# Designing a minibinder against a bacterial esterase/lipase superfamily enzyme

The target is an esterase/lipase superfamily enzyme from Pseudomonadota, possibly a single domain of it.

Target sequence: MAAKNSHDRTIVHGCSLGAFQAASLVFRHPHLFRKLVAFSGRYDLTMKVESFGDLFDGYYDDSVYFQTPTHFLPGLGADWRLDRLREINIVLTIGDADPFLDNNRYLSRLLGEKNIRHHLHVWDGRAHRAGAWRRMAPLYI

The binder is a 65-residue miniprotein.

Starting sequence: PPPKRPLLISFGPDGDLYLYNPDAPRGRPLKVVRMAEEFPDPRQRKLIMAAVMAFIERFLERADQ

Predicted structure:
């Protein structure tokens, strides 16, 4: 392990909207990170669930596509990016009553179809709150 | 030299950004960008976060060169 090269040792974490940001960053630049820890994420900001609406208000182009993990992963070809993603430690958490549960299971399925190792941990209840995230952090980060 | 702890970049639920000391990751971030307080308008905050993400990406890519 290179002692002065901090980016190959870098962990990215995020909660809720921050989980999307963390995942998008890591999946688009897998060479730069070693671990992703995403709590209670929505990996498609265009979806509508409960009171959460399309954050782009119908706007959609290649930049939205390429920043959205559940949109670009199915089309990701066999190349260096997939090889790097398979070396990253990926941890996802989601509450079993969280409106984003199905989206988390969908991301997990997409990752599995691309042979990208990951762990999806499902917690009891909504778990979409700071108290739950404080309990998750020492377990997974 | 001793192994260093990994750098931790954390994105909060409101877009706040936290950078943690690799030697002291618990409870005391090195840097906090309080996006919700600095940019209360959600549209402005979204634009600023995109710029911050782009800066982080460029910085990390340059450091890898």
């Amino acid at each position: 392990m290179a002692a002065k090269n901090s980016h190959d040792r870098t962990i990215v974490h995020g909660c809720s909207l921050g989980a999307f940001q963390a995942a998008s960053l890591v999946f688009r630049h897998p060479h730069l990170f070693r671990k992703l820890v995403a709590f209670s994420g929505r990996y498609d900001l265009t979806m509508k669930v409960e009171s959460f609406g399309d954050l782009f208000d119908g706007y959609y182009d290649d930049s939205v596509y390429f920043q959205t993990p559940t949109h670009f992963l199915p089309g990701l070809g066999a190349d260096w990016r997939l090889d790097r993603l398979r070396e990253i430690n990926i941890v996802l958490t989601i509450g079993d009553a969280d409106p984003f549960l199905d989206n988390n299971r969908y991301l997990s399925r997409l990752l599995g179809e691309k042979n990208i190792r990951h762990h999806l941990h499902v917690w009891d209840g909504r778990a979409h709150r700071a108290g739950a995230w404080r309990r998750m952090a020492p377990l997974y980060i | 030299p001793p192994p260093k702890r990994p750098l931790l970049i954390s994105f909060g639920p409101d877009g706040d950004l936290y950078l943690y000391n690799p030697d002291a990751p618990r409870g005391r971030p090195l840097k906090v960008v309080r996006m919700a307080e600095e940019f209360p308008d959600p549209r402005q905050r979204k634009l600023i976060m995109a710029a911050v993400m782009a800066f982080i990406e460029r910085f990390l890519e340059r450091a890898d060169q």

The site includes a target strand, Thr10 to Cys15, with neighbouring helices and loops. The binder's first strand pairs with it through backbone hydrogen bonds, and the binder's helix lies against target Leu25, His29, Leu32 and Phe33. All structures and binding changes here are computed, not measured. Every mutation is in the binder and is made on the running best.

## Step 1: P13G + P42D

The predicted effect of P13G + P42D on target engagement is negligible, so the starting design stays. Binder loop residue Pro13 rests on target Trp133, whereas glycine only grazes Trp133 and Cys15. Position 42 has no steady target contact as proline or aspartate.

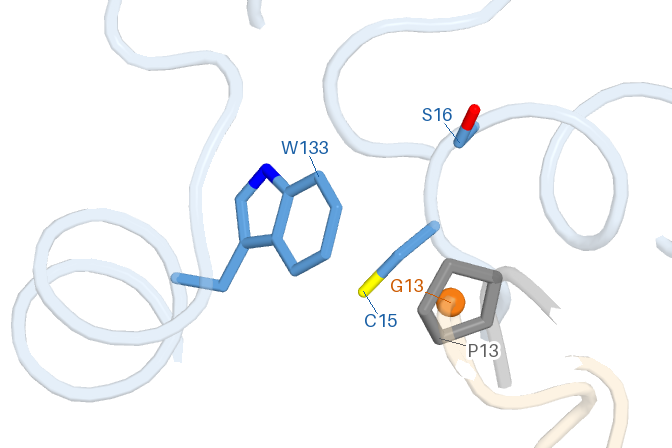
P13G beside target Cys15, Ser16 and Trp133, with the old side chain gray, the new one orange and target residues blue. In every panel, a dashed line is a polar contact in that particular model; the description keeps to bonds found in a majority of the models.

## Step 2: P6E

My read on P6E is probably no real difference in predicted affinity. Binder Pro6, in a loop, lies against target Arg9. Glutamate instead touches target Ile11 and forms a salt bridge with Arg34. Exposed charge pairs compete with water, which may be why the mutation earns no place in the design.

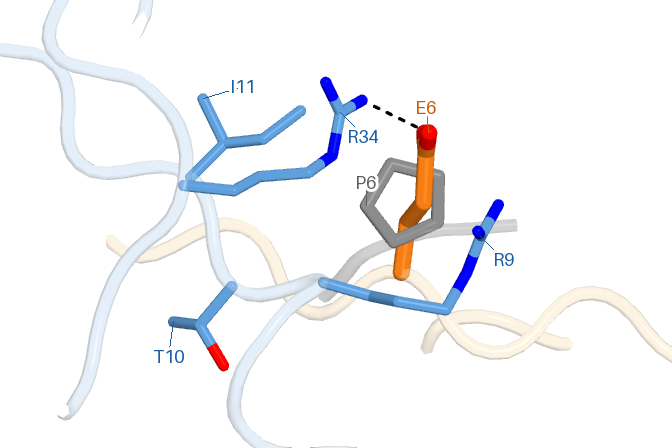
P6E with target Arg9, Thr10, Ile11 and Arg34.

## Step 3: K46L

When K46L is introduced, the modelled complex is tighter, and it becomes the running best. Binder loop residue Lys46 hydrogen-bonds to the backbone of target Leu55. Leucine gives that up to nestle against target Leu45 and Phe56, a greasy patch that plausibly suits a nonpolar side chain better than a charged one.

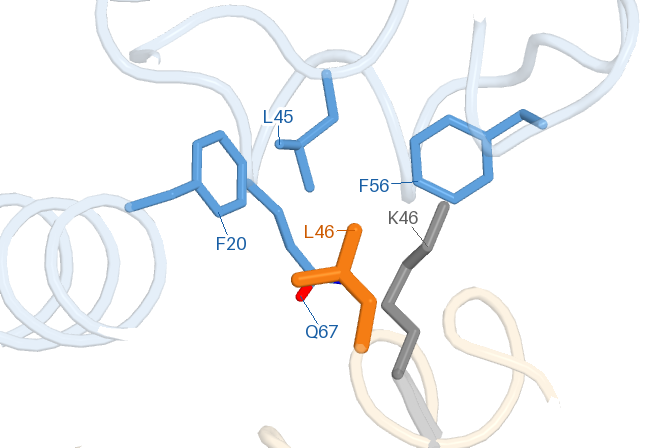
K46L near target Phe20, Leu45, Phe56 and Gln67, with the old binder laid onto the new pose.

## Step 4: G15L

Predicted binding after G15L is about the same. Gly15, on the binder's second strand, only brushes target Leu17 and Gln21, while leucine packs against both. There is room for a side chain but no evident reward, so glycine stays.

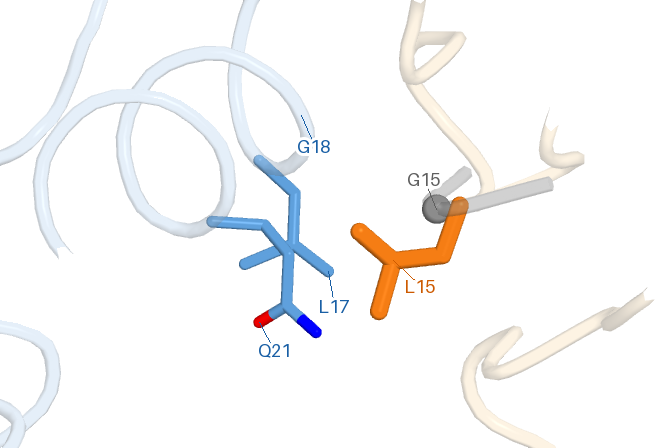
G15L with target Leu17, Gly18 and Gln21.

## Step 5: F11W

F11W reduces predicted target engagement relative to the running best. Phe11, on the binder's pairing strand, fits among target Val12, Gly18, Gln21, Ala22 and Leu25. Tryptophan keeps the backbone bonds to target His13 and Cys15 but loses Val12 and Leu25. Its larger ring may fit this pocket poorly.

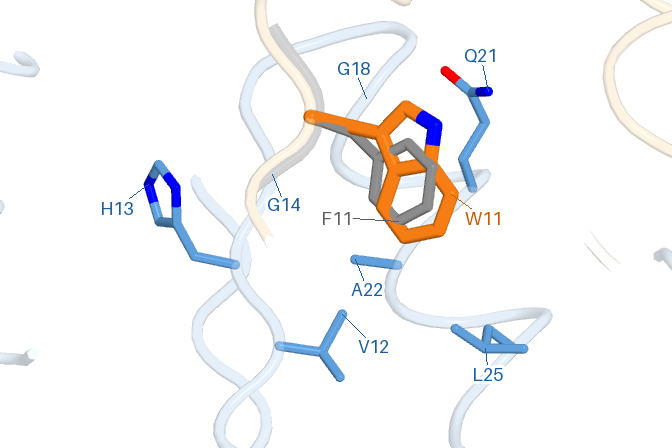
F11W among target Val12, Gly18, Gln21, Ala22 and Leu25.

## Step 6: I9F + F11H

I read I9F + F11H as a probable loss in predicted affinity. Binder strand position 9 keeps its contact with target Thr10 and its backbone bonds. His11 loses target Val12, Ala22 and Leu25. A polar ring in a largely nonpolar pocket is a plausible cause, though the two mutations cannot be separated.

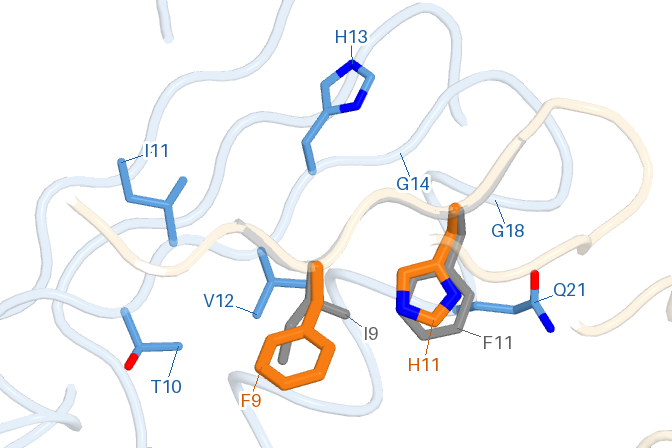
I9F + F11H with target Thr10, Val12, Gly18 and Gln21.

## Step 7: M53T

With M53T introduced, the modelled complex is essentially no different. On the binder's helix, Met53 touches target Leu25, and the shorter threonine touches His29 instead. One contact seems to substitute for the other, and methionine is retained.

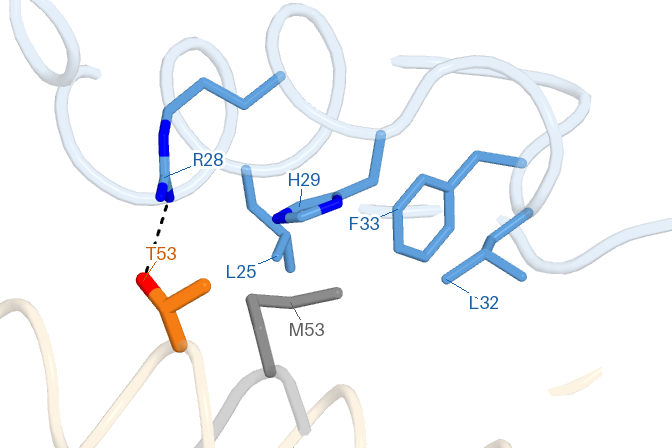
M53T with target Leu25, Arg28, His29 and Leu32.

## Step 8: E57D

Binding after E57D is predicted to be weaker. In the running best, binder helix residue Glu57 leans on target Leu32. The aspartate variant cannot be placed on the target with confidence, so its contacts are unknown. Aspartate has shorter reach and favors helices less, either of which could matter.

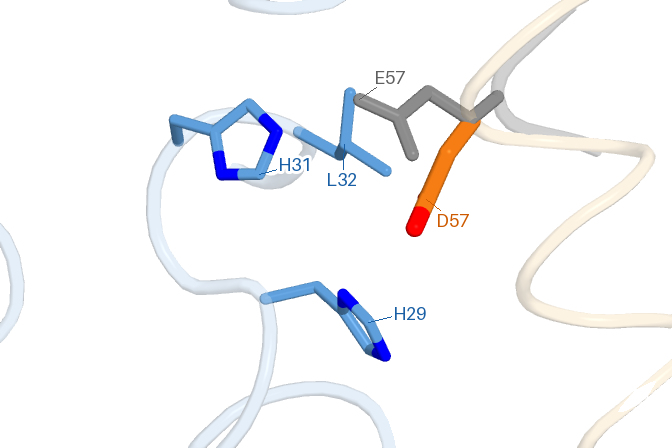
E57D near target His29, His31 and Leu32, with the variant laid onto the earlier design's pose.

## Step 9: F11L + E57Q

F11L + E57Q leaves predicted engagement comparable to the running best, and neither is kept. Binder Leu11 holds target Gly18, Gln21 and Ala22 but loses Val12 and Leu25. Gln57 keeps target Leu32 and adds His29, hinting that length matters more than charge there. Leucine loses the same pocket contacts as tryptophan, so either those losses are not decisive or glutamine compensates.

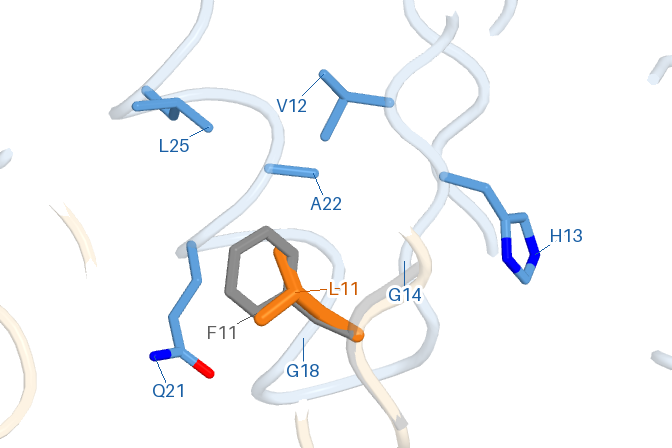
F11L among target Val12, Gly18, Gln21, Ala22 and Leu25.

## Step 10: F11K

My read on F11K is a probable drop in predicted affinity. The binding arrangement becomes too uncertain to interpret. Lysine would bring a charge into the target pocket that binder Phe11 fills between Val12 and Leu25, and burying an unpaired charge is generally costly.

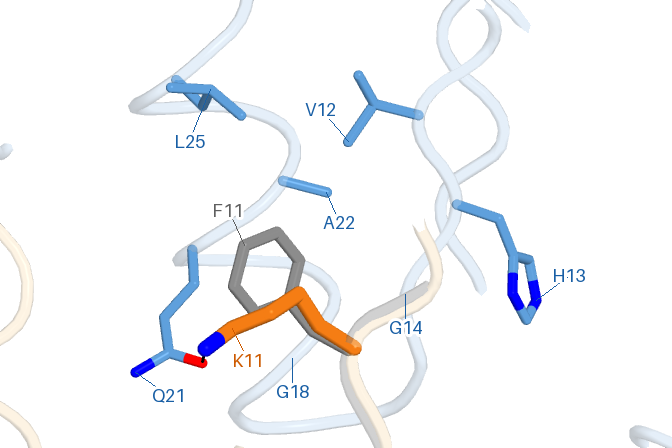
F11K with target Val12, Gly18, Gln21, Ala22 and Leu25.

## Step 11: P13G

When P13G is introduced alone, the modelled complex is tighter, and the mutation is carried forward. Binder Pro13 presses on target Cys15 and Trp133, which glycine hardly reaches. Binder Gly12 loses its backbone bond to target Gly18, while binder Leu60 and Asp64 gain target Thr10 and Ser6, respectively. A more flexible loop may let the binder settle differently. Step 1 included P42D and lacked Leu46, so context may matter.

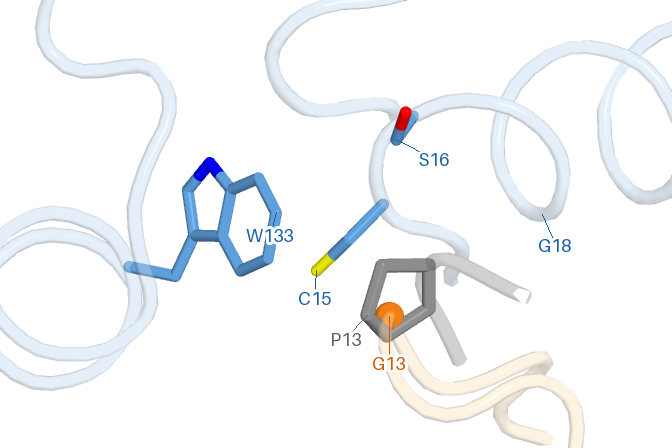
P13G with target Cys15, Ser16, Gly18 and Trp133.

## Step 12: G12D

Computed binding after G12D is weaker. Gly12, on the binder's pairing strand, skims target Cys15. Aspartate restores the backbone bond to target Gly18, but the distant contacts gained in step 11 disappear, as does that between binder Leu46 and target Leu17. One local bond may come at the expense of the wider fit.

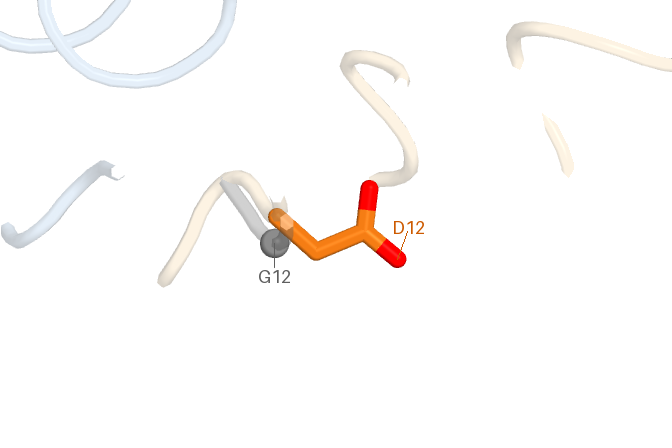
G12D, with no target residue close enough to be drawn.

## Step 13: I56P

The effect of I56P on predicted engagement is a large reduction. Binder Ile56 makes only glancing contact with target Leu25 and Phe33. Proline touches target Leu32, but binder Met49, Met53 and Leu60 lose target Gln21, His29 and Thr10, respectively. Proline lacks the amide hydrogen that a mid-helix position needs, so it probably distorts this binding surface.

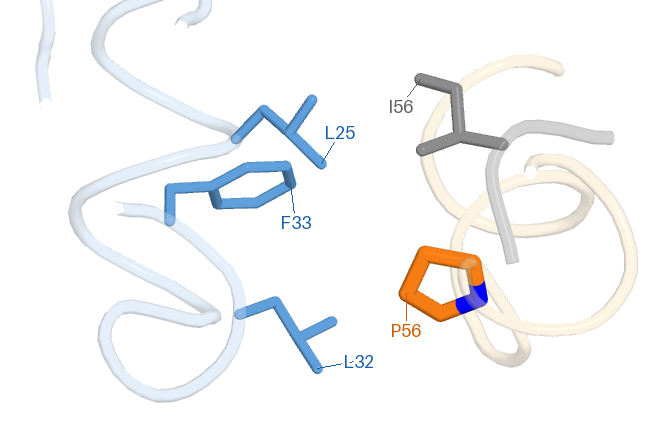
I56P with target Leu25, Leu32 and Phe33.

## Step 14: L46P + A50P

I read L46P + A50P as a probable large gain in predicted affinity, making this the running best. Binder Pro46 keeps leucine's contacts with target Leu17, Leu45 and Leu55 but drops Phe20, Gln21 and Phe56. Helix position 50 has no steady target contact before or after. Along the pairing strand, binder Leu7, Ile9 and Gly12 gain target Arg9, Val12 and Gly18, respectively. The prolines may stiffen a useful backbone shape, but neither can take the credit alone.

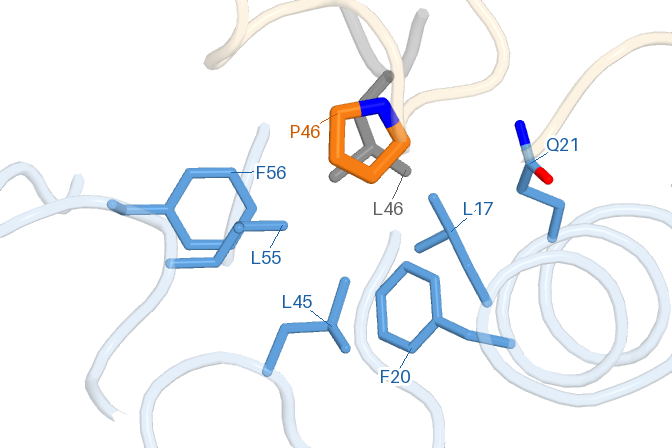
L46P with target Leu17, Phe20, Gln21, Leu45, Leu55 and Phe56.

## Step 15: F11M

When F11M is introduced, the modelled complex is far weaker. Methionine loses phenylalanine's contacts with target Val12 and Leu25, the binder shifts, and binder Leu7 loses its backbone bond to target Arg9. Since leucine was tolerated alongside E57Q in an earlier design, side-chain shape and context seem to matter beyond being nonpolar.

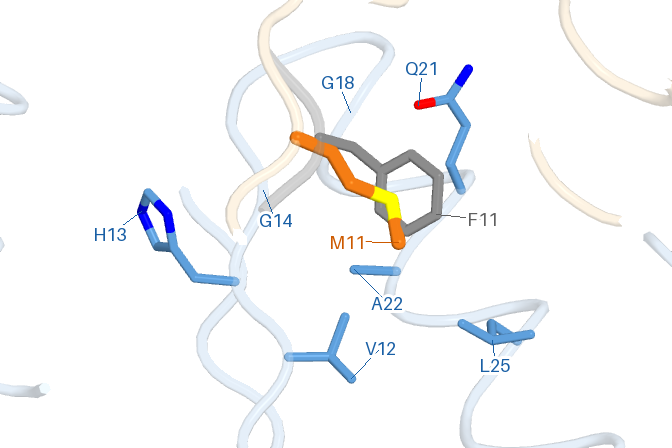
F11M among target Val12, Gly18, Gln21, Ala22 and Leu25.

## Step 16: V33I

Predicted binding after V33I is stronger, and the mutation is kept. Position 33, on the binder's third strand, makes no steady target contact with either side chain, and binder Phe11 even loses target Val12. The contacts do not explain the gain, and better packing within the binder is only a guess.

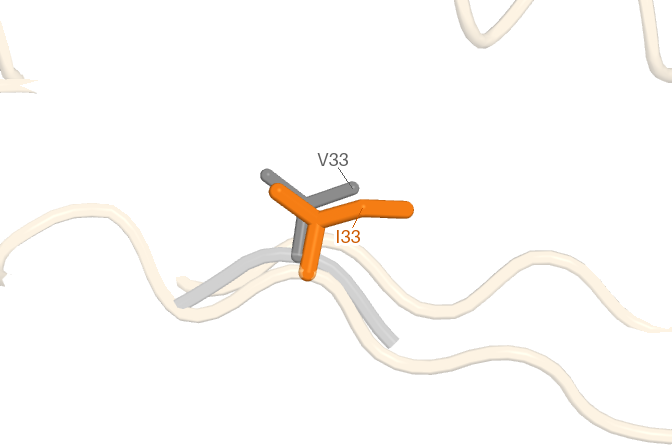
V33I, with no target residue near enough to be drawn.

## Step 17: A63R

A63R lowers predicted engagement relative to the running best. Ala63, near the end of the binder's helix, hydrogen-bonds through its backbone to target Arg9. Arginine has no steady contact, binder Arg5 and Leu7 lose contacts with target Arg9, and binder Asp64 loses a bond to target Ser6. Added bulk or repulsion from Arg9 may unsettle this corner.

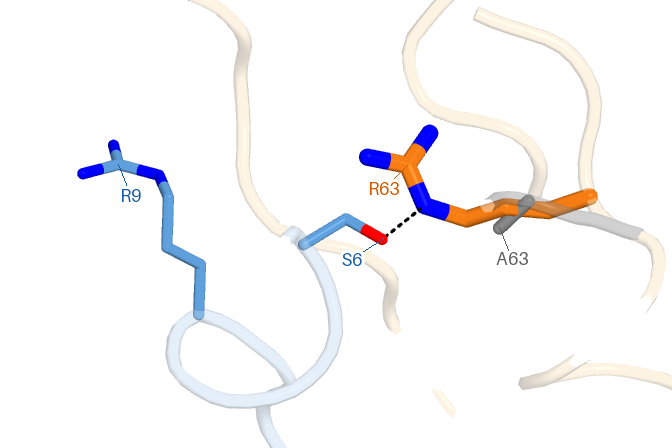
A63R with target Ser6 and Arg9.

## Step 18: P46F

My read on P46F is probably no real change in predicted affinity, so proline stays. Phenylalanine keeps target Leu17, Leu45 and Leu55 and adds Phe56, while binder Gly15 loses its backbone bond to target Gln21. The patch seems to accept quite different nonpolar shapes.

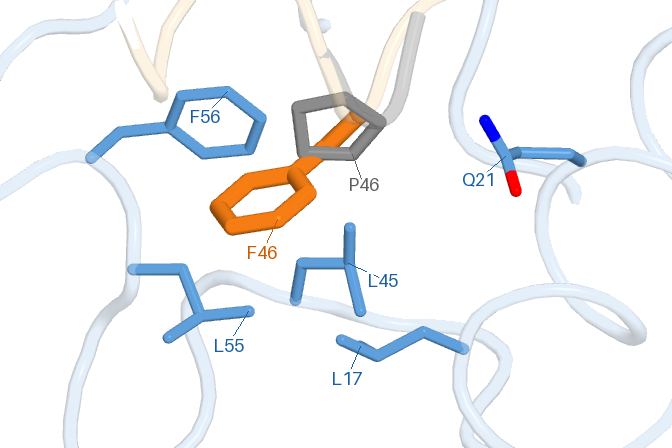
P46F with target Leu17, Gln21, Leu45, Leu55 and Phe56.

## What this target wants from a binder

The best design comes from step 16 and carries P13G + V33I + K46P + A50P. It is predicted to bind far better than the start, with a confidently modelled interface.

Final sequence: PPPKRPLLISFGGDGDLYLYNPDAPRGRPLKVIRMAEEFPDPRQRPLIMPAVMAFIERFLERADQ

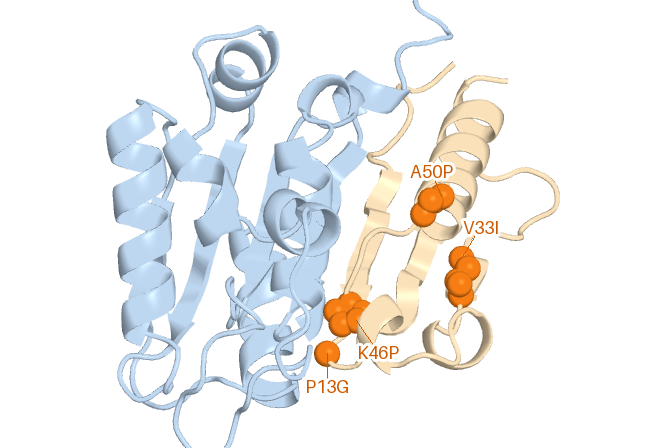
The final complex, with the target pale blue, the binder pale orange and side chains that differ from the start as orange spheres.

The predictions favor a binder strand, Leu7 to Phe11, paired with the target's backbone from Arg9 to Cys15. Phenylalanine at position 11 fits against target Gly18, Gln21, Ala22 and Leu25, and glycines suit binder positions 12 and 13. Position 46 favors a nonpolar side chain against target Leu17, Leu45 and Leu55. On the binder's helix, Met53, Ile56 and Leu60 cover target Leu25, His29 and Leu32, while Ala63 and Asp64 hold target Arg9 and Ser6. Ile33 and, as a pair, Pro46 and Pro50 are also favored, although positions 33 and 50 make no steady target contact.

The predictions argue against tryptophan, methionine, lysine and possibly histidine at binder position 11, aspartate at 12 or 57, proline at 56 and arginine at 63.